# A nanobody against a Levilactobacillus helix-turn-helix protein

Target, a helix-turn-helix domain-containing protein from Levilactobacillus (possibly a single domain of it): MELAEIIGENLRVLMAVKQVTVSKVHQETNISRSTLATIKSGEFKMIQTRILETLANYFEVTVSQLVTPFKEEK

Starting nanobody: QVQLVESGGGLVQAGGSLKVSCAASGRLFSYYSMAWFRQAPGKEREFVSGITDDGSTDYADSVKGRFTISRDNTKNTVSLQMDSLKPEDTAVYYCAAIFLATTPLTRAGKYDYWGQGTQVTVSS

Backbone model:
Amino acid sequence: MELAEIIGENLRVLMAVKQVTVSKVHQETNISRSTLATIKSGEFKMIQTRILETLANYFEVTVSQLVTPFKEEK
Amino acid sequence: QVQLVESGGGLVQAGGSLKVSCAASGRLFSYYSMAWFRQAPGKEREFVSGITDDGSTDYADSVKGRFTISRDNTKNTVSLQMDSLKPEDTAVYYCAAIFLATTPLTRAGKYDYWGQGTQVTVSS
């Protein structure tokens, strides 16, 4: 899985777990809705480290957790 | 998304034992930190015990040495074994969950998911 796909999937998981929409994340972080949609899709070539840090802080996770795939337990 | 259902509450005499369990439904249970809170009538909800996603445990001073929290990630459950019960332990016990918590487990306001509670009553 490519890094962009991992970040996109993890963002989708975190949004579902925290029960927040793109609009809510936009309101709380000031990241534009279009940027959030692009990241959420996993179809991007570049992402600013500032955006990764902002998302990590908002979801109360580490940047490492954002870039590491979540795995189901055995 | 996770749904939490507590069970195992009941009436027990002081000095007795009781085990309450919390069943979680949903994906990625092993990534949640889990906690038990309790609320007696007329009192604020208070932290009882917590267990992190990696298995580290914490206990309120009032229950340390008497209560044991455990988790089973294959059955998606967290349990609280309560020994040497006192009338002061009488309360509704609530299971709570938070995804990948980086904050102390003791803060009720940080938890995203809550069960409906199970009543534990300890008679004199």

## The site

Residues are numbered sequentially along each chain, without an antibody numbering scheme. All structures and binding outcomes here are computational estimates, and none has been measured.

The site joins a target helix bearing L14, V17 and K18 to the stretch from E60 to E73. The nanobody's CDR3 covers its hydrophobic residues with F99 and L100 and forms salt bridges to target K18 and E60. CDR1 lies along target F70, K71 and E72.

Each candidate carries substitutions in the nanobody and is compared with the template, the best design up to that point.

## The hydrophobic patch and its neighbours

The first candidate changes S to K at position 30 and F to S at position 99. S30 grazes target K71, while F99 packs against target L14, V17 and F70. Predicted affinity decreases sharply, and no reliable pose emerges. Serine probably leaves the hydrophobic patch uncovered, although a lysine beside target K71 could also hurt.

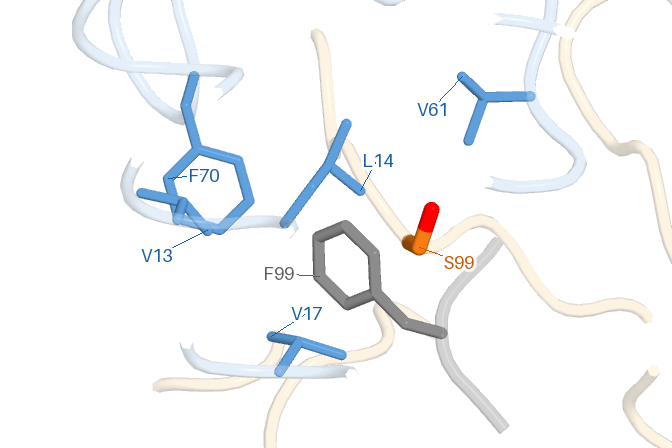
F to S at position 99 near target L14, V17 and F70, with the old side chain gray, the new one orange and target residues blue. Only one of the repeated predictions is pictured each time, with dashes for its possible hydrogen bonds; a bond that most other predictions lack is treated as absent in the text.

Next come D to Y at position 53, T to N at position 102 and G to R at position 109. Only T102 has a steady contact, a hydrogen bond to the backbone of target E60. This candidate is far less likely to bind, by the model. Its placement is uncertain, and the contacts do not reveal which substitution is responsible.

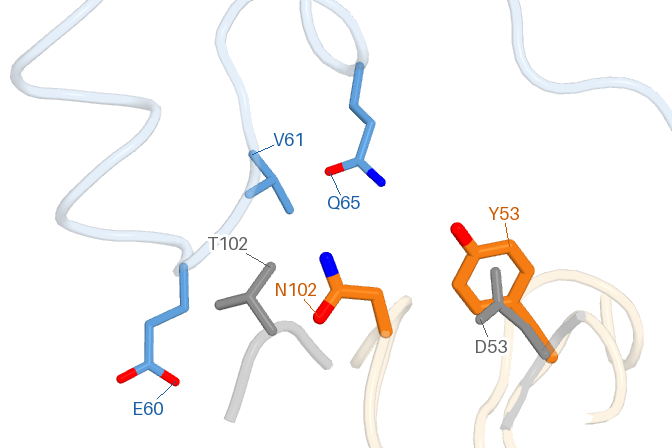
T to N at position 102 and D to Y at position 53, laid onto the template's pose near target E60, V61 and Q65.

Another candidate combines Y to N at position 31, F to I at position 99 and T to N at position 102. Y31 packs on target F70 and K71 and hydrogen-bonds to the K71 backbone; F99 covers the patch, and T102 bonds to target E60. Predicted affinity increases, and this becomes the template. N31 preserves the tyrosine's contacts, I99 packs on target V17 and F70, and N102 rests on target V61. Binder L28 trades target E72 for V13, and binder D53 pairs with target K71. The smaller residues at 31 and 99 may let the loops settle differently, but no substitution can be credited alone.

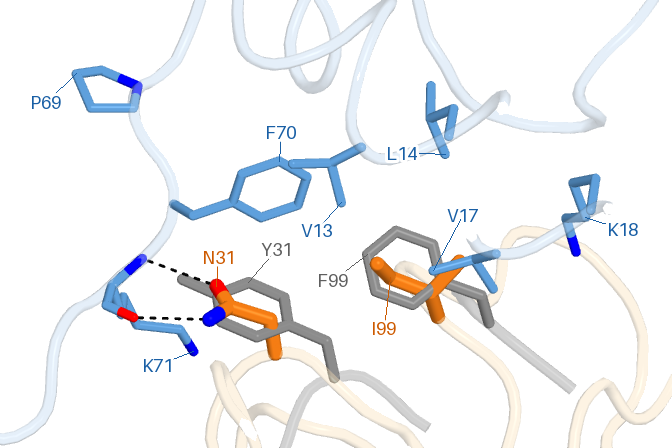
F to I at position 99 and Y to N at position 31, beside target V17, F70 and K71.

## Around Q65 and the flanking loops

D to Y at position 53 is paired with A to E at position 108. D53 has its salt bridge to target K71, and A108 makes no lasting contact. The pair is predicted to be beneficial and is carried forward. Y53 hydrogen-bonds to target Q65, while E108 stays unengaged. That bond is a plausible contributor, though the same tyrosine belonged to an earlier predicted loss, so context seems to matter.

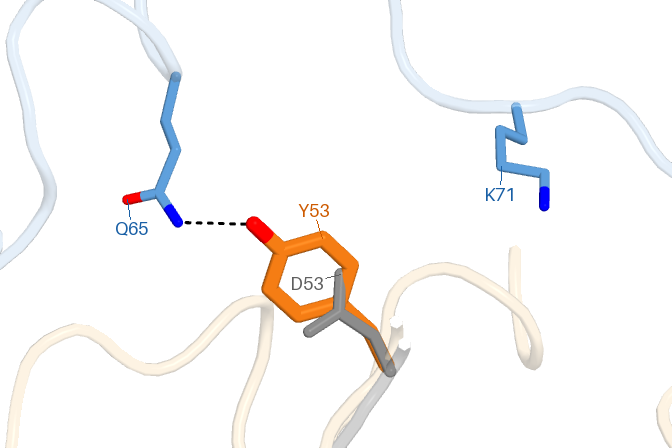
D to Y at position 53, with target Q65 and K71.

A further candidate takes G to R at position 26 and L to M at position 100. G26 has no stable partner, whereas L100 packs against target V61, Q65 and F70. The result is a large predicted loss, without a dependable pose. Flexible methionine may fill the space less well than leucine, or CDR1 may need the backbone freedom of glycine.

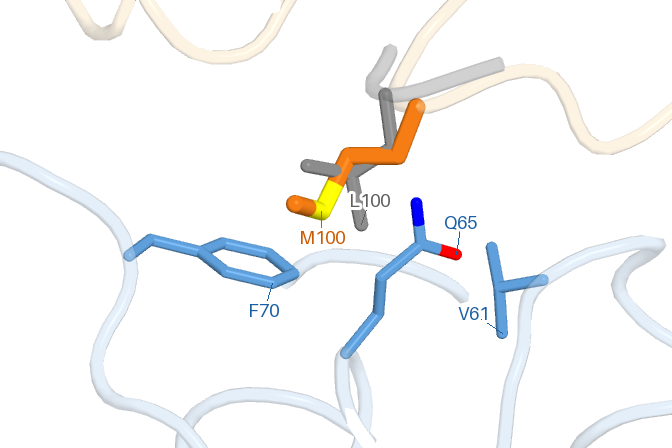
L to M at position 100, among target V61, Q65 and F70.

G to L at position 26 comes with D to N at position 112. The glycine is free of target contacts; D112 packs on target V17 and K18 and forms a salt bridge with the lysine. Predicted affinity falls steeply. N112 keeps only the V17 contact, L26 finds no partner, and binder I99 loses target F70. The missing charge is a likely cause, although both replacements of G26 have now accompanied predicted losses.

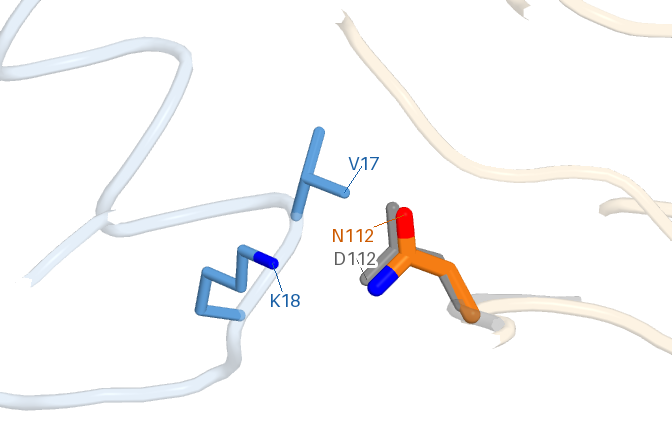
D to N at position 112, beside target V17 and K18.

The next substitutions are L to I at position 28 and A to K at position 101. L28 packs on target V13 and F70, and A101 touches nothing consistently. The model finds binding much less likely and settles on no convincing pose. Isoleucine branches closer to the backbone and may fit poorly, or lysine may crowd CDR3.

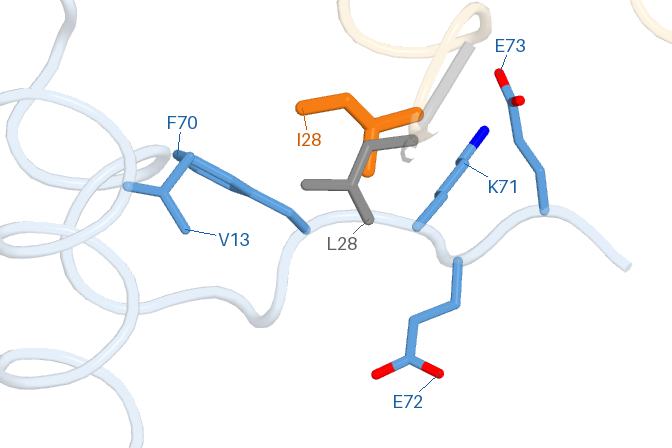
L to I at position 28, near target V13 and F70.

D to E at position 54 is combined with A to G at position 101, neither of which holds the target steadily. A predicted gain makes this the new template. The new residues also lack steady contacts, so the interface offers no direct explanation. Glycine might ease the conformation of CDR3.

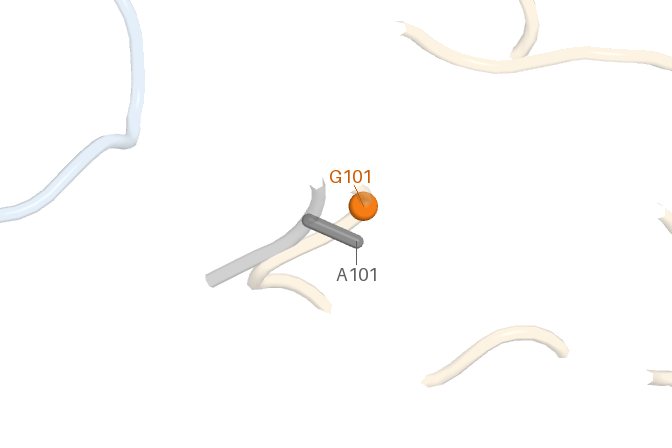
A to G at position 101, with no target residue close enough to be drawn.

## The C-terminal loop and E60

One candidate changes L to S at position 28 and S to G at position 30. In the current template L28 packs on target V13, and S30 makes a backbone hydrogen bond with target E73. The pair is predicted to be strongly deleterious. No trustworthy pose remains, perhaps because serine removes a hydrophobic anchor while glycine loosens CDR1.

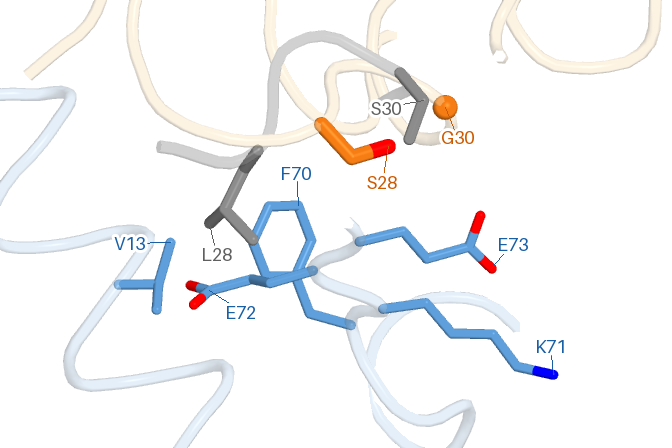
L to S at position 28 and S to G at position 30, near target V13, F70 and E73.

T to Y at position 103 accompanies Y to P at position 113. T103 brushes target E60, and Y113 packs on target V17. Predicted affinity drops greatly, and the model cannot place the nanobody with confidence. Proline removes an aromatic contact and restricts the base of CDR3, while tyrosine may be too bulky at 103.

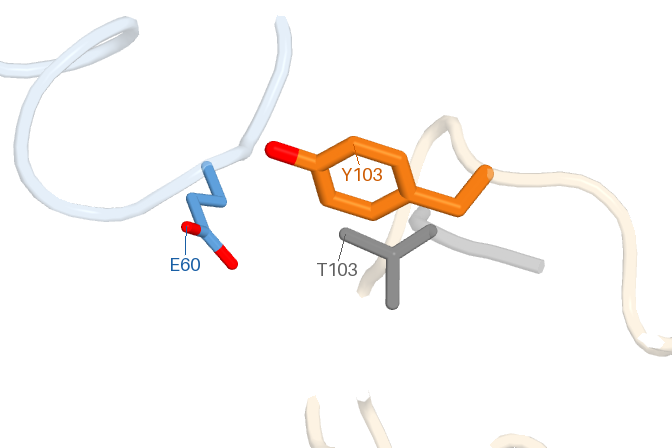
T to Y at position 103, near target E60.

Next are N to Q at position 31 and N to K at position 102. N31 packs on target F70 and K71 and bonds to the K71 backbone; N102 now hydrogen-bonds to target Q65. A large predicted loss follows, with no well-defined pose. Both replacements are longer and more flexible, and may misplace the hydrogen-bonding groups.

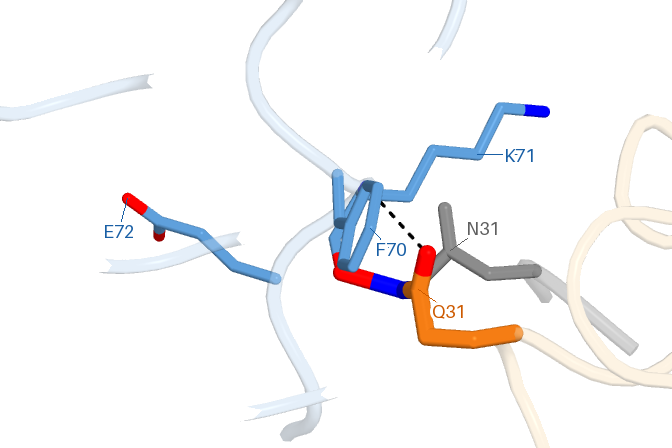
N to Q at position 31, beside target F70, K71 and E72.

T to I at position 57 is tested with G to R at position 109, two positions without steady target contacts. This candidate is more likely to bind, by the model, and takes over as the template. R109 forms a salt bridge with target E60, which binder K110 stops packing against, and binder L100 gains a backbone hydrogen bond to target Q65. I57 has no partner. The salt bridge may help, but its effect is not isolated. All three substitutions of the second candidate are now in the template, suggesting that their value depends on the surrounding residues.

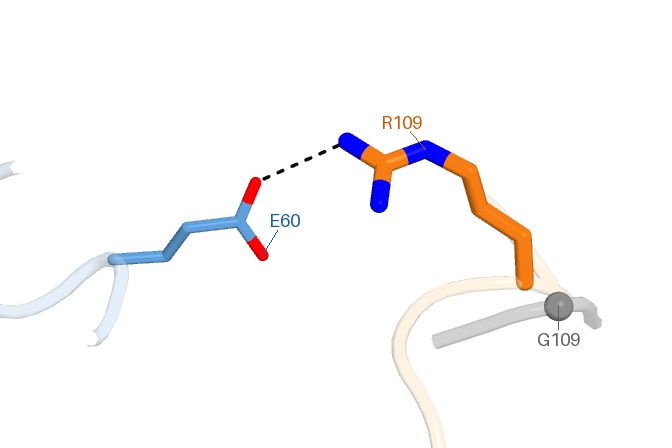
G to R at position 109, with target E60.

## The contacts at V17, K18 and F70

Y to M at position 53 is joined by I to L at position 99. Y53 hydrogen-bonds to target Q65, and I99 now packs on target L14, V17 and F70. Predicted affinity decreases markedly. L99 keeps those partners, but M53 only skims target Q65 and K71. Binder L100 and N102 also lose their bonds to Q65, as N102 shifts toward target E60, V61 and T62. The loss of hydrogen bonding around Q65 is the likeliest explanation.

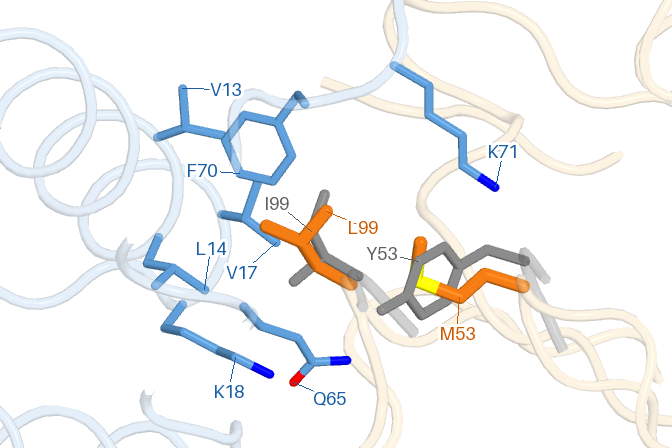
I to L at position 99 and Y to M at position 53, with target L14, V17, Q65 and F70.

Another candidate has N to V at position 31 and N to D at position 102. These asparagines bond to the target's K71 backbone and Q65, respectively. The model rates binding far less likely and gives no reliable pose. Valine has no side-chain hydrogen-bonding group, and aspartate may be repelled by nearby target E60.

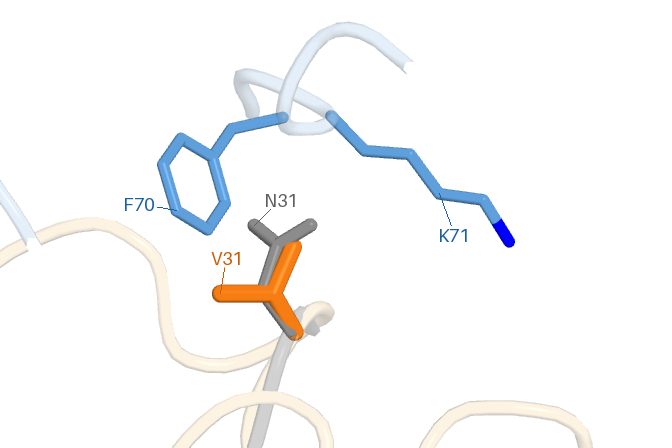
N to V at position 31, laid onto the template's pose beside target F70 and K71.

N to K at position 31 is paired with I to R at position 98. N31 holds target F70 and K71, while I98 just reaches target K18. The combination is predicted to be highly deleterious, and the pose is unresolved. Each substitution brings a positive charge near a target lysine, so repulsion is plausible.

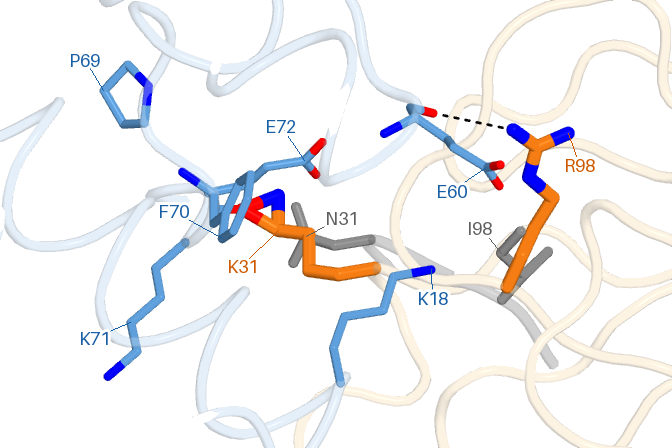
N to K at position 31 and I to R at position 98, near target K18, F70 and K71.

Y to G at position 32 comes with I to V at position 99. Y32 lightly touches target V17, and I99 covers target L14, V17 and F70. The predicted loss is large, with no credible pose. Valine may be too short for the patch, and removing the tyrosine ring may deprive the loops of support.

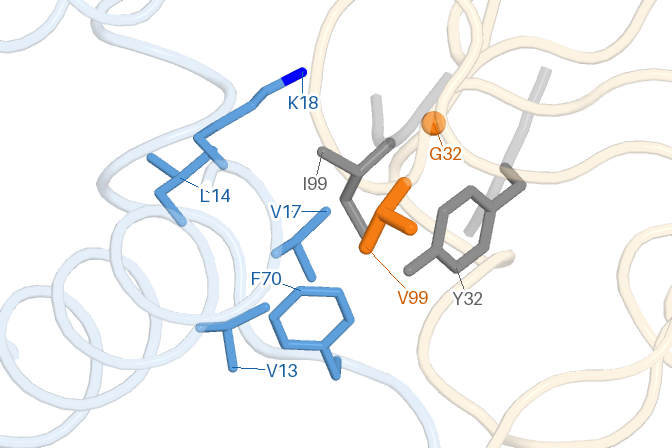
I to V at position 99 and Y to G at position 32, near target L14, V17 and F70.

I to L at position 99 returns, now with R to K at position 109. I99 sits on the hydrophobic patch, and R109 pairs with target E60. The change is predicted to be neutral, so the template stays. L99 retains the same packing, K109 has no steady contact, and binder S30 gains packing on target K71. The salt bridge at 109 thus appears dispensable here. Leucine seems tolerated at 99, which points to M53 as the main problem in the earlier pairing.

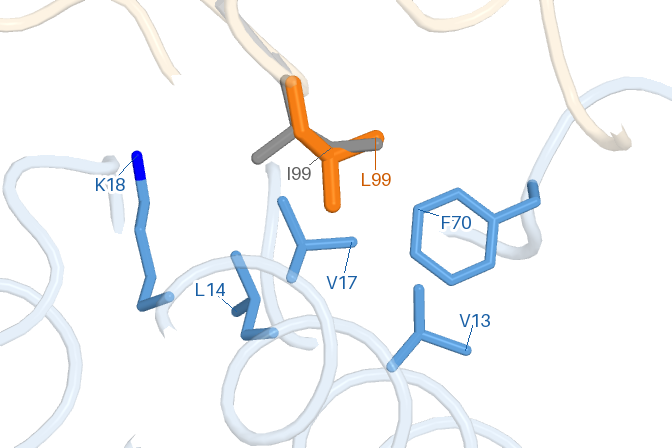
I to L at position 99, against target L14, V17 and F70.

N to L at position 31 is combined with D to G at position 112. N31 bonds to the backbone of target K71, and D112 forms its salt bridge with target K18. Predicted affinity is much lower, and no clear pose is found. Neither new side chain can make those polar interactions, so the interface probably weakens on both flanks.

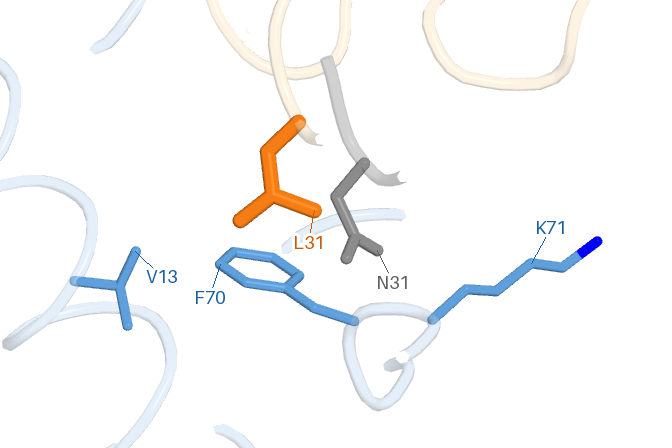
N to L at position 31, near target V13, F70 and K71.

D to S at position 112 is tried with Y to N at position 113. Both original residues pack on target V17, and D112 also pairs with K18. The candidate shows a severe predicted loss. The nanobody adopts a different pose, in which neither new residue has a steady contact. Losing charge and aromatic packing together probably releases this end of CDR3 from the helix.

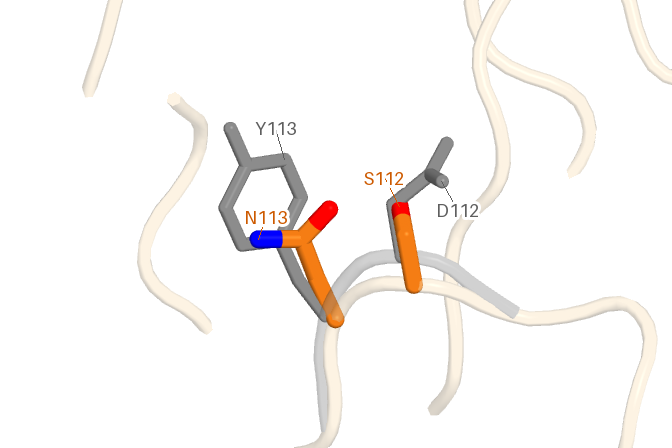
D to S at position 112 and Y to N at position 113, with the old binder laid onto the new pose and no target residue close enough to be drawn.

## The resulting interface

The best design is the template established by I57 and R109, which also carries N31, Y53, E54, I99, G101, N102 and E108. Its predicted affinity is far above that of the starting nanobody, and its interface is modelled with confidence.

Final nanobody: QVQLVESGGGLVQAGGSLKVSCAASGRLFSNYSMAWFRQAPGKEREFVSGITYEGSIDYADSVKGRFTISRDNTKNTVSLQMDSLKPEDTAVYYCAAIILGNTPLTRERKYDYWGQGTQVTVSS

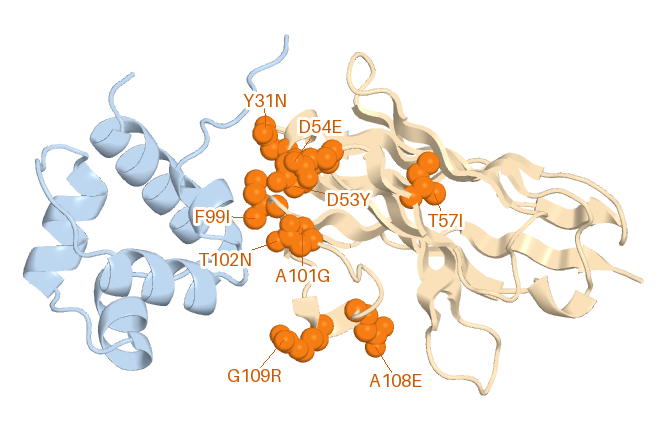
The whole final complex, with the target pale blue, the nanobody pale orange and side chains that differ from the start as orange spheres.

Because the substitutions come in groups, the preferences at single positions are inferences. The predictions favor a hydrophobic center on the binder: isoleucine or leucine at 99 against target L14, V17 and F70, leucine at 100 against target V61, Q65 and F70, and leucine at 28 against target V13 and F70. Binder Y113 adds packing on target V17.

Around this center they favor well-placed polar groups. Binder N31 bonds to the backbone of target K71, Y53 and N102 bond to target Q65, and D112 supplies a negative charge for target K18. Binder R27 pairs with target E72, though it is never varied, and R109 pairs with target E60, a contact that seems optional.

The predictions argue against small residues at binder positions 28 and 99, a neutral residue at 112, methionine at 53 or 100, and replacing G26, Y32 or Y113. They also disfavor glutamine, lysine or aliphatic residues at 31, charges at 102, and positive side chains next to target K18 or K71.